The target is a single-stranded DNA-binding protein from a Bacteroidales bacterium. The site lies mainly on its β-strands, and the binder is a helical miniprotein of 67 residues.

Target sequence: MEQINKIELLGTVGSVRLQNVADKRMAKFTMVTNRAYKNKEGAPVIETQWHNVTAFEGKNVQDLDRIEKGRAVHVWGRLQVQHYTGLDGSDRTAVDIICNRLDLIRQGEEIQYEM

Starting binder: DEEFNLAEALAAGKRAISLQDLEKLHRQVGGISDEEFERMKREVEAGDLETLQRLFDVLTRAYAEAQ

Computed backbone of the complex, before any changes:
């Protein structure tokens, strides 16, 4: 039976941390995505959602040093959900996107607006 | 009028950004002309959600460039 775990995000980088794990460079960063919709009252709003992304350097994941706050990025990956016990004894859930392809979007190239 | 700090709002977990928030952001960073903003605002108020998305994108880009 075919099984699918695919995530695709296009959004804006928040914070970023570079590190090494074993023999590989990796980036852990946050990114925000947004969606325009009408809320319950009929008002137009932008919904925002933060995502945790982990990107190991590899064939389709390069230029990690260029991941910086405010950068538009296109991420392909898979969803990873981990359950663990916090230091205070509480049950916790971490939701991460494990990136397998990363494109860094040039600022200003994709926005069109009229004067 | 109070300034709107996009980074602080998102860090504080604000999940919905209103047209009023975007108007404050526009006054702070510019990004597009006042005439263009009012035109897009009217389109959004008429139900054009694609224009709302474009307005958000253009203003947040301008915000990021201004710091």
């Amino acid at each position: 039976m075919e099984q699918i775990n695919k995530i695709e995000l296009l959004g804006t980088v928040g914070s970023v941390r570079l590190q090494n794990v074993a023999d590989k460079r990796m980036a852990k960063f946050t990114m925000v995505t947004n969606r325009a919709y009408k809320n319950k009252e009929g008002a137009p709003v932008i919904e925002t959602q933060w995502h945790n992304v982990t990107a190991f350097e590899g064939k389709n994941v390069q230029d990690l040093d260029r991941i910086e706050k405010g950068r538009a990025v296109h991420v392909w990956g898979r969803l990873q959900v981990q359950h663990y016990t916090g230091l205070d004894g509480s049950d916790r859930t971490a939701v991460d996107i494990i990136c397998n392809r990363l494109d860094l979007i040039r600022q200003g190239e994709e926005i069109q607006y009229e004067m | 009028d109070e300034e709107f700090n996009l980074a602080e709002a998102l860090a504080a977990g604000k999940r919905a950004i209103s047209l009023q928030d975007l108007e404050k952001l526009h006054r702070q960073v510019g990004g597009i002309s006042d005439e263009e903003f009012e035109r897009m605002k009217r389109e959004v108020e008429a139900g054009d959600l694609e224009t709302l998305q474009r307005l958000f994108d253009v203003l947040t880009r301008a915000y990021a460039e201004a710091q």

All structures and binding outcomes here are computed, and none has been tested by experiment. Each candidate carries mutations in the binder and is compared with the template, the best design up to that point.

What does proline in place of Ala16 do to the starting binder? Predicted affinity rises, and Pro16 enters the template. Alanine in this loop only grazes target Val45 and Ile46, whereas proline packs against Val45. Its ring offers nonpolar surface and may steady the loop, apparently outweighing a lost backbone hydrogen bond between binder Arg15 and target Thr48.

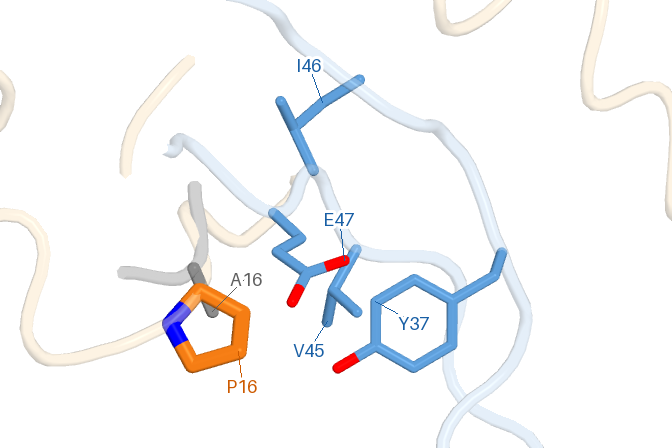
Proline in place of Ala16 near target Tyr37, Val45, Ile46 and Glu47, with the old side chain gray, the new one orange and the target's residues blue. These views use one predicted model apiece and draw its polar contacts as dashes; only those that persist from model to model count as bonds in the text.

How does proline in place of Ala9, in the first helix, compare? Predicted affinity is essentially unchanged, and the template stays. Neither residue keeps contact with the target, and a new contact between binder Leu49 and target Pro44 brings no evident benefit.

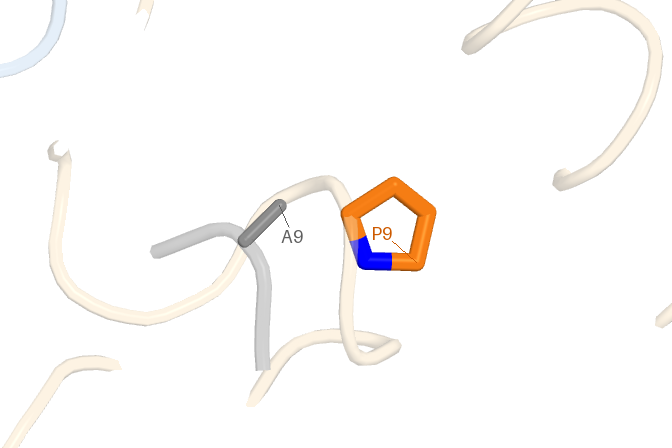
Proline in place of Ala9, with no target residue close enough to draw.

What follows from leucine in place of Ala11 and methionine in place of Gln53? This candidate outperforms the template in silico, and both mutations are kept. In the fourth helix, Gln53 only brushes the target, while the flexible, nonpolar methionine lies against target Asn34, Ala36 and Ile46. A backbone hydrogen bond to target Trp50 passes from binder Leu10 to Leu11, and Leu10 leaves target Thr48. Better packing is a plausible cause, though either mutation could be responsible.

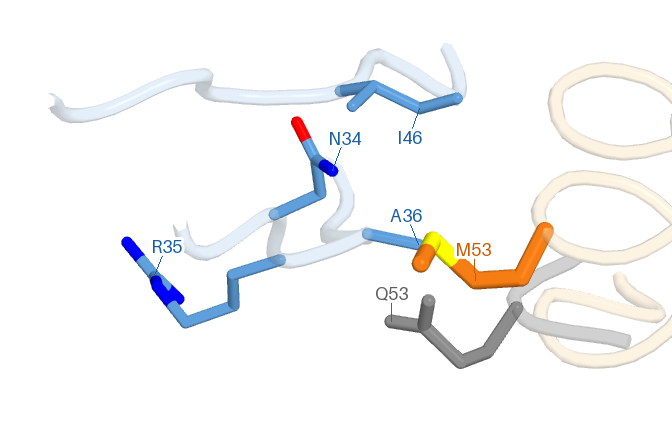
Methionine in place of Gln53, beside target Asn34, Arg35, Ala36 and Ile46.

What about asparagine in place of Asp57 with isoleucine in place of Val58? The candidate is about level by the score, so neither is adopted. These fourth-helix positions have no lasting target contact before or after, which probably explains the indifference.

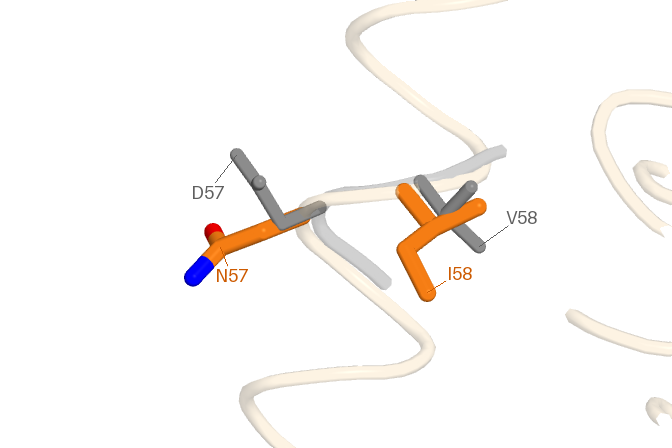
Asparagine in place of Asp57 and isoleucine in place of Val58, with no target residue in drawing range.

Suppose alanine goes in place of Leu11 and leucine in place of Ile17? The candidate is expected to be a weaker binder and is set aside. The hydrogen bond to target Trp50 returns to binder Leu10, and binder Met53 trades target Ile46 for Arg35. Loop residue 17 keeps its backbone bond to target Ile46. Isoleucine's branching may suit that strand-like pairing better, but the two mutations cannot be separated here.

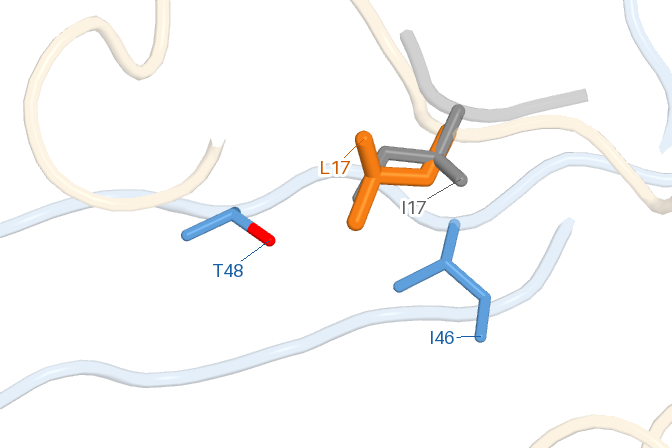
Leucine in place of Ile17, near target Ile46 and Thr48.

What comes of proline in place of Gly13 with asparagine in place of Asp57? The pair is superior by the score and joins the template. Glycine hardly reaches target Thr48, but proline rests on both Thr48 and Trp50, and prolines often pack well against aromatic rings. Binder Leu10 regains Thr48 and takes back the Trp50 hydrogen bond from Leu11. Asn57 remains off the interface, so this loop proline is the likelier cause, although it is not tested alone.

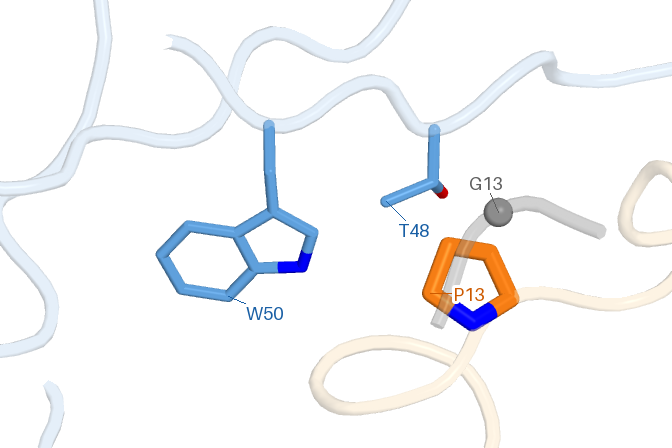
Proline in place of Gly13, beside target Thr48 and Trp50.

How does the binder fare with leucine in place of Ile17 and aspartate in place of Met53? Predicted affinity falls sharply, and both are discarded. Leu17 keeps the backbone bond and packs on target Ile46. Aspartate hydrogen-bonds to target Asn34 and the Ala36 backbone, but methionine's packing across Asn34, Arg35, Ala36 and Ile46 is gone. The binder also shifts, pulling its Pro13 off target Trp50. The new bonds may not repay the cost of partly burying a charge, though Leu17 could share the blame.

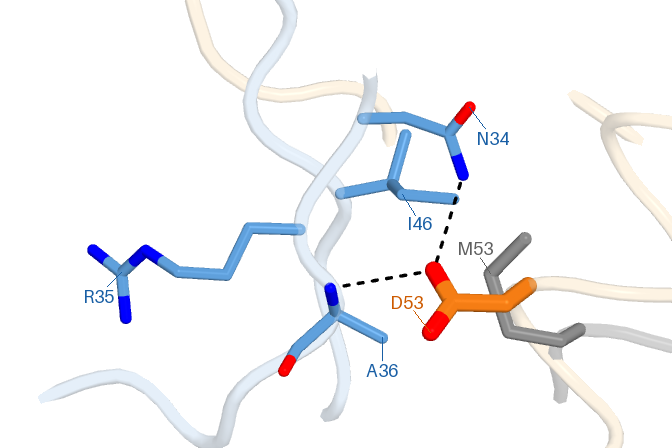
Aspartate in place of Met53, with target Asn34, Arg35, Ala36 and Ile46.

Does alanine in place of Glu35 matter? Predicted affinity holds steady, as does the template. This third-helix position makes no consistent target contact with either side chain.

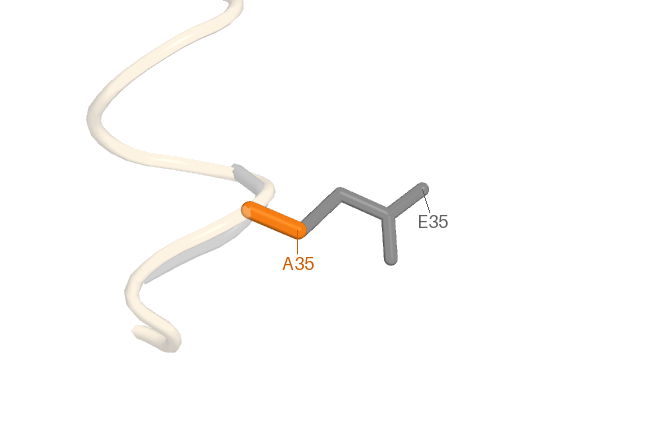
Alanine in place of Glu35, too far from the target for any of its residues to be drawn.

What is the effect of asparagine in place of Phe56? The candidate underperforms in silico and is dropped. Phenylalanine in the fourth helix covers target Asn34 and Ile46, while the smaller, polar asparagine reaches only Ile46. The binder moves, and its Leu10 and Pro13 lose their hold on target Trp50, suggesting that the ring helps seat the whole interface.

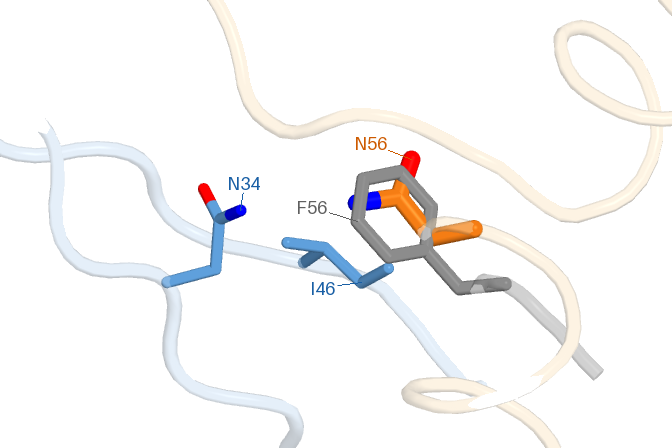
Asparagine in place of Phe56, near target Asn34 and Ile46.

And lysine in place of Leu11 with glutamine in place of Met53? This candidate is inferior by the score, so the template stands. Leucine's packing on target Trp50 and methionine's on target Asn34, Arg35, Ala36 and Ile46 both dwindle to glancing contact. Binder Pro13 also leaves target Thr48. Lost nonpolar contact is a reasonable explanation, but its division between the mutations is unknown.

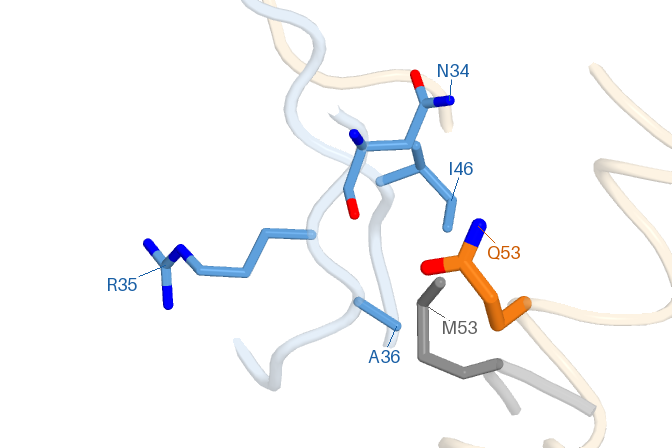
Glutamine in place of Met53, alongside target Asn34, Arg35, Ala36 and Ile46.

What happens with methionine in place of Leu11 and isoleucine in place of Leu49? The candidate performs much like the template in silico and is not adopted. Met11 merely skims target Trp50. In the fourth helix, Ile49 retains target Ala36 and Tyr37 and exchanges Pro44 for Lys38, so this patch seems to accept another branched, nonpolar side chain.

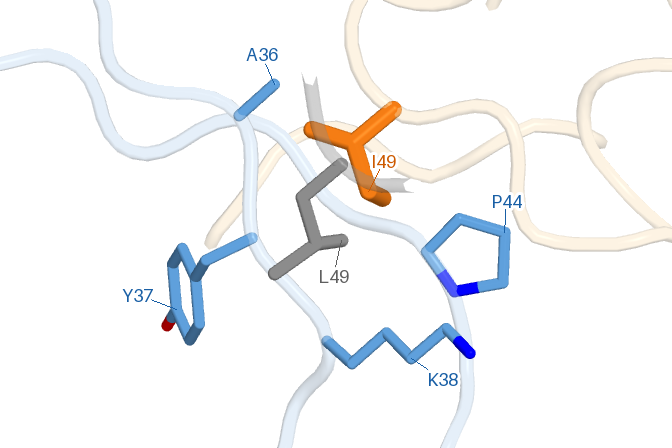
Isoleucine in place of Leu49, among target Ala36, Tyr37, Lys38 and Pro44.

Where do tryptophan in place of Pro13 and valine in place of Leu52 lead? Predicted affinity falls, and neither is kept. Despite its size, tryptophan scarcely meets target Thr48 and Trp50, where proline fits closely. In the fourth helix, the shorter valine keeps target Pro44 and Ile46 but loses Ala36 and Val45. The binder shifts as well, and either loss of fit could account for the result.

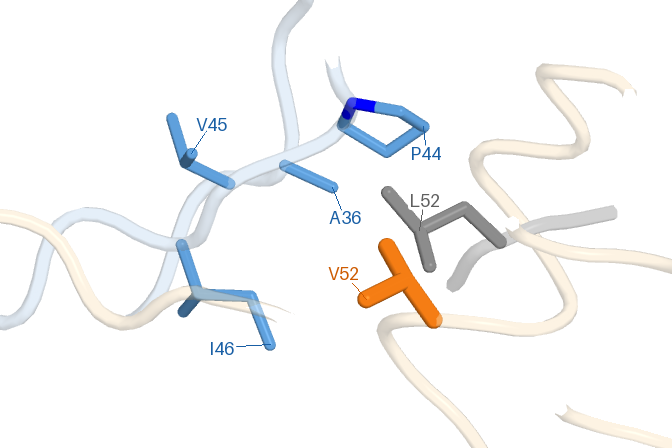
Valine in place of Leu52, facing target Ala36, Pro44, Val45 and Ile46.

What results from alanine in place of Leu11 and threonine in place of Ser18? The candidate is expected to be a stronger binder and becomes the template. Residue 11 gives up its packing on target Trp50, loop residue 18 moves its faint contact from target Pro44 to Val45, and binder Leu49 gains target Lys38. These small changes do not clearly explain the improvement, but a large side chain at 11 is evidently dispensable here.

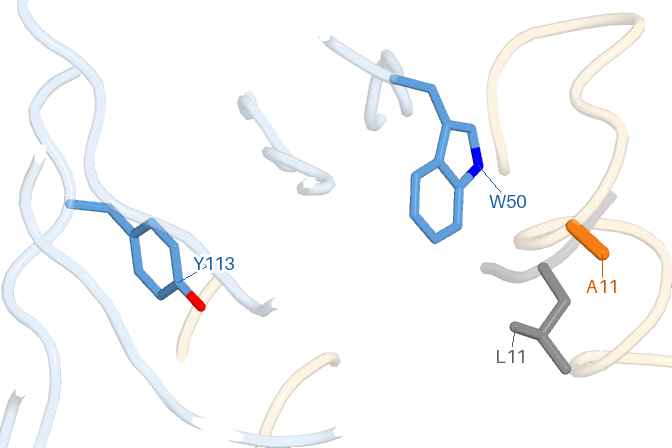
Alanine in place of Leu11, near target Trp50 and Tyr113.

How is arginine in place of Leu22 received? It underperforms by a wide margin in silico and is rejected. Leucine in this second-helix position has only slight contact with target Ile46, yet with arginine the binder cannot be placed reliably on the target. Leu22 may support the binder's own fold, a role that a long, charged side chain would fill poorly.

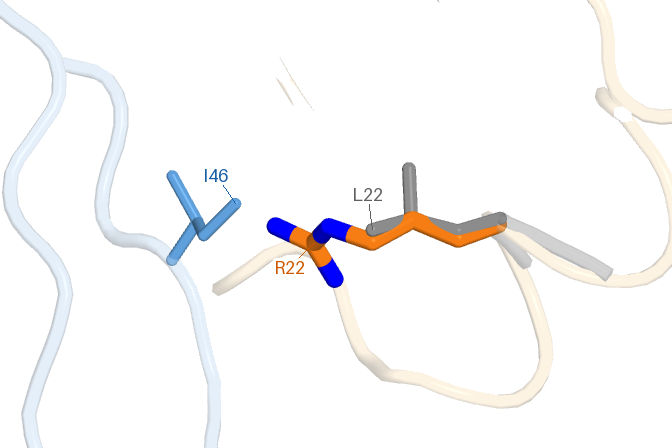
Arginine in place of Leu22 near target Ile46, with the candidate laid onto the template's pose.

What does lysine in place of Leu49 bring? The candidate is inferior by the score, and leucine stays. Lysine keeps target Ala36 and Tyr37 and reaches Met115, but loses Lys38 and Pro44, while binder Met53 leaves target Arg35. A positive charge may sit badly on this largely nonpolar patch beside the target's own lysine.

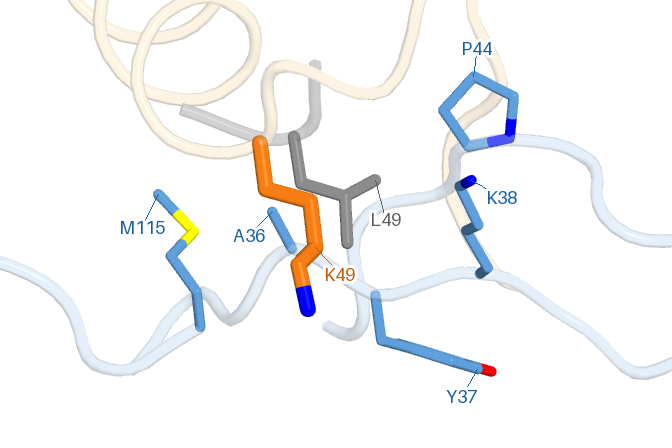
Lysine in place of Leu49, with target Ala36, Tyr37, Lys38, Pro44 and Met115.

What if glutamine goes in place of Leu49 and isoleucine in place of Leu52? A much weaker binder is expected, and the template is retained. Gln49 holds only target Tyr37 and Lys38, while Ile52 holds target Pro44, Val45 and Ile46. Both leucines touch target Ala36 and neither replacement does, so uncovering that small nonpolar residue may be part of the cost.

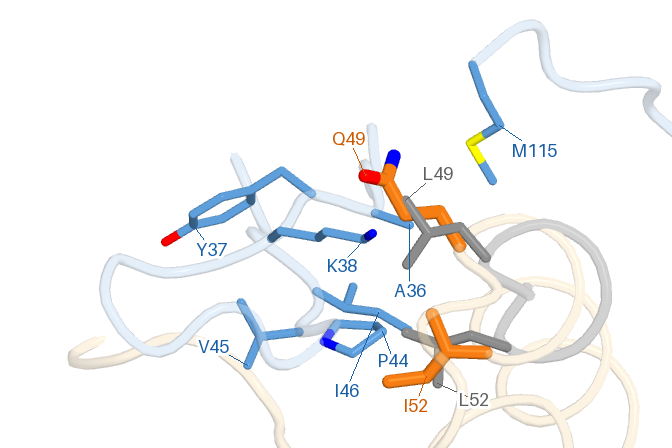
Glutamine in place of Leu49 and isoleucine in place of Leu52, near target Ala36, Tyr37, Lys38, Pro44, Val45 and Ile46.

How do glutamine in place of Glu50 and arginine in place of Met53 work out? Predicted affinity falls steeply, and neither is carried forward. Glu50, in the fourth helix, rests on target Met115, a contact that glutamine loses. In this template Met53 spans target Asn34, Arg35, Ala36, Tyr113 and Met115. Arginine keeps only Ala36 and Tyr113, adding a hydrogen bond to the Tyr113 backbone. A polar bond again seems a poor exchange for broad packing, though Gln50 may contribute.

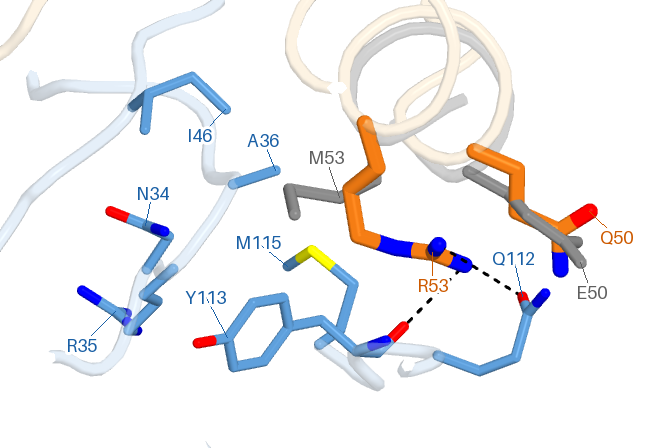
Arginine in place of Met53 and glutamine in place of Glu50, near target Asn34, Arg35, Ala36, Tyr113 and Met115.

What does threonine in place of Leu22 do? The candidate underperforms in silico, leaving the template as it is. Only a light touch on target Ile46 disappears, which explains little. Since both a small polar and a large charged replacement do poorly, leucine's nonpolar bulk may matter within the binder.

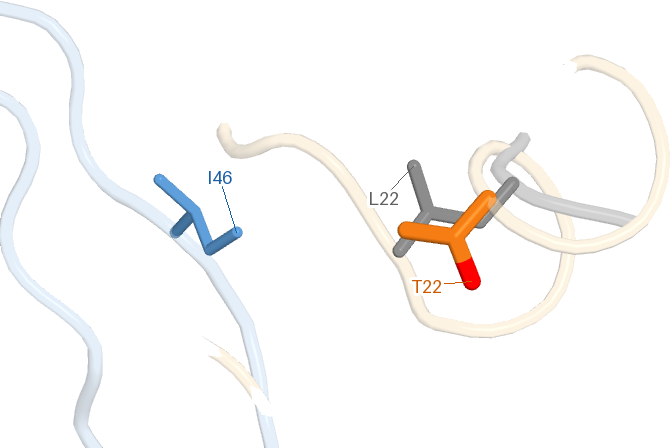
Threonine in place of Leu22, near target Ile46.

The best design overall differs from the start by Pro13, Pro16, Thr18, Met53 and Asn57, with residue 11 back to alanine. It is predicted to bind far more strongly, through a confidently modeled interface.

Final binder: DEEFNLAEALAAPKRPITLQDLEKLHRQVGGISDEEFERMKREVEAGDLETLMRLFNVLTRAYAEAQ

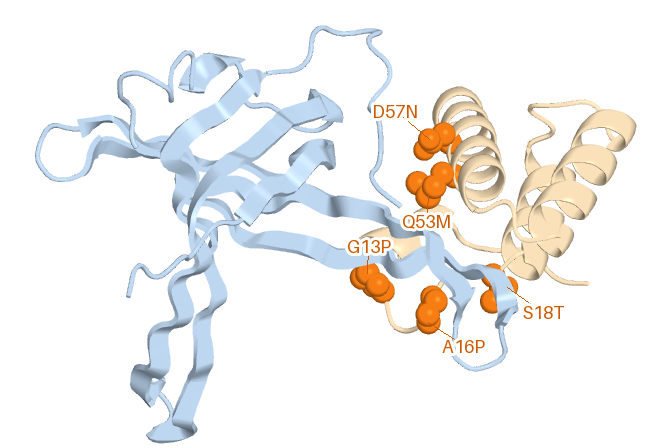
The whole final complex, with the target pale blue, the binder pale orange and side chains that differ from the start as orange spheres.

For this target, the predictions favor broad nonpolar packing from the binder's fourth helix. That means leucine or a similar side chain at 49 against target Ala36, Tyr37, Lys38 and Pro44, and leucine at 52 over target Ala36 and Pro44 to Ile46. It also means methionine at 53 reaching from target Asn34 to Met115, and phenylalanine at 56 on target Asn34 and Ile46. Binder Val44 and Glu50 add contacts with target Pro44 and Met115, respectively.

Along the binder's loop, the predictions favor compact prolines at 13, against target Thr48 and Trp50, and at 16, against target Val45. These accompany backbone hydrogen bonds from binder Leu10 to target Trp50 and from binder Ile17 to target Ile46. Leu22 is worth keeping despite its slight contact, while binder positions 9, 35, 57 and 58 appear tolerant of the changes tried. The models disfavor polar or charged replacements at 22, 49, 53 and 56, even where new hydrogen bonds form, and candidates whose residue 52 no longer reaches target Ala36.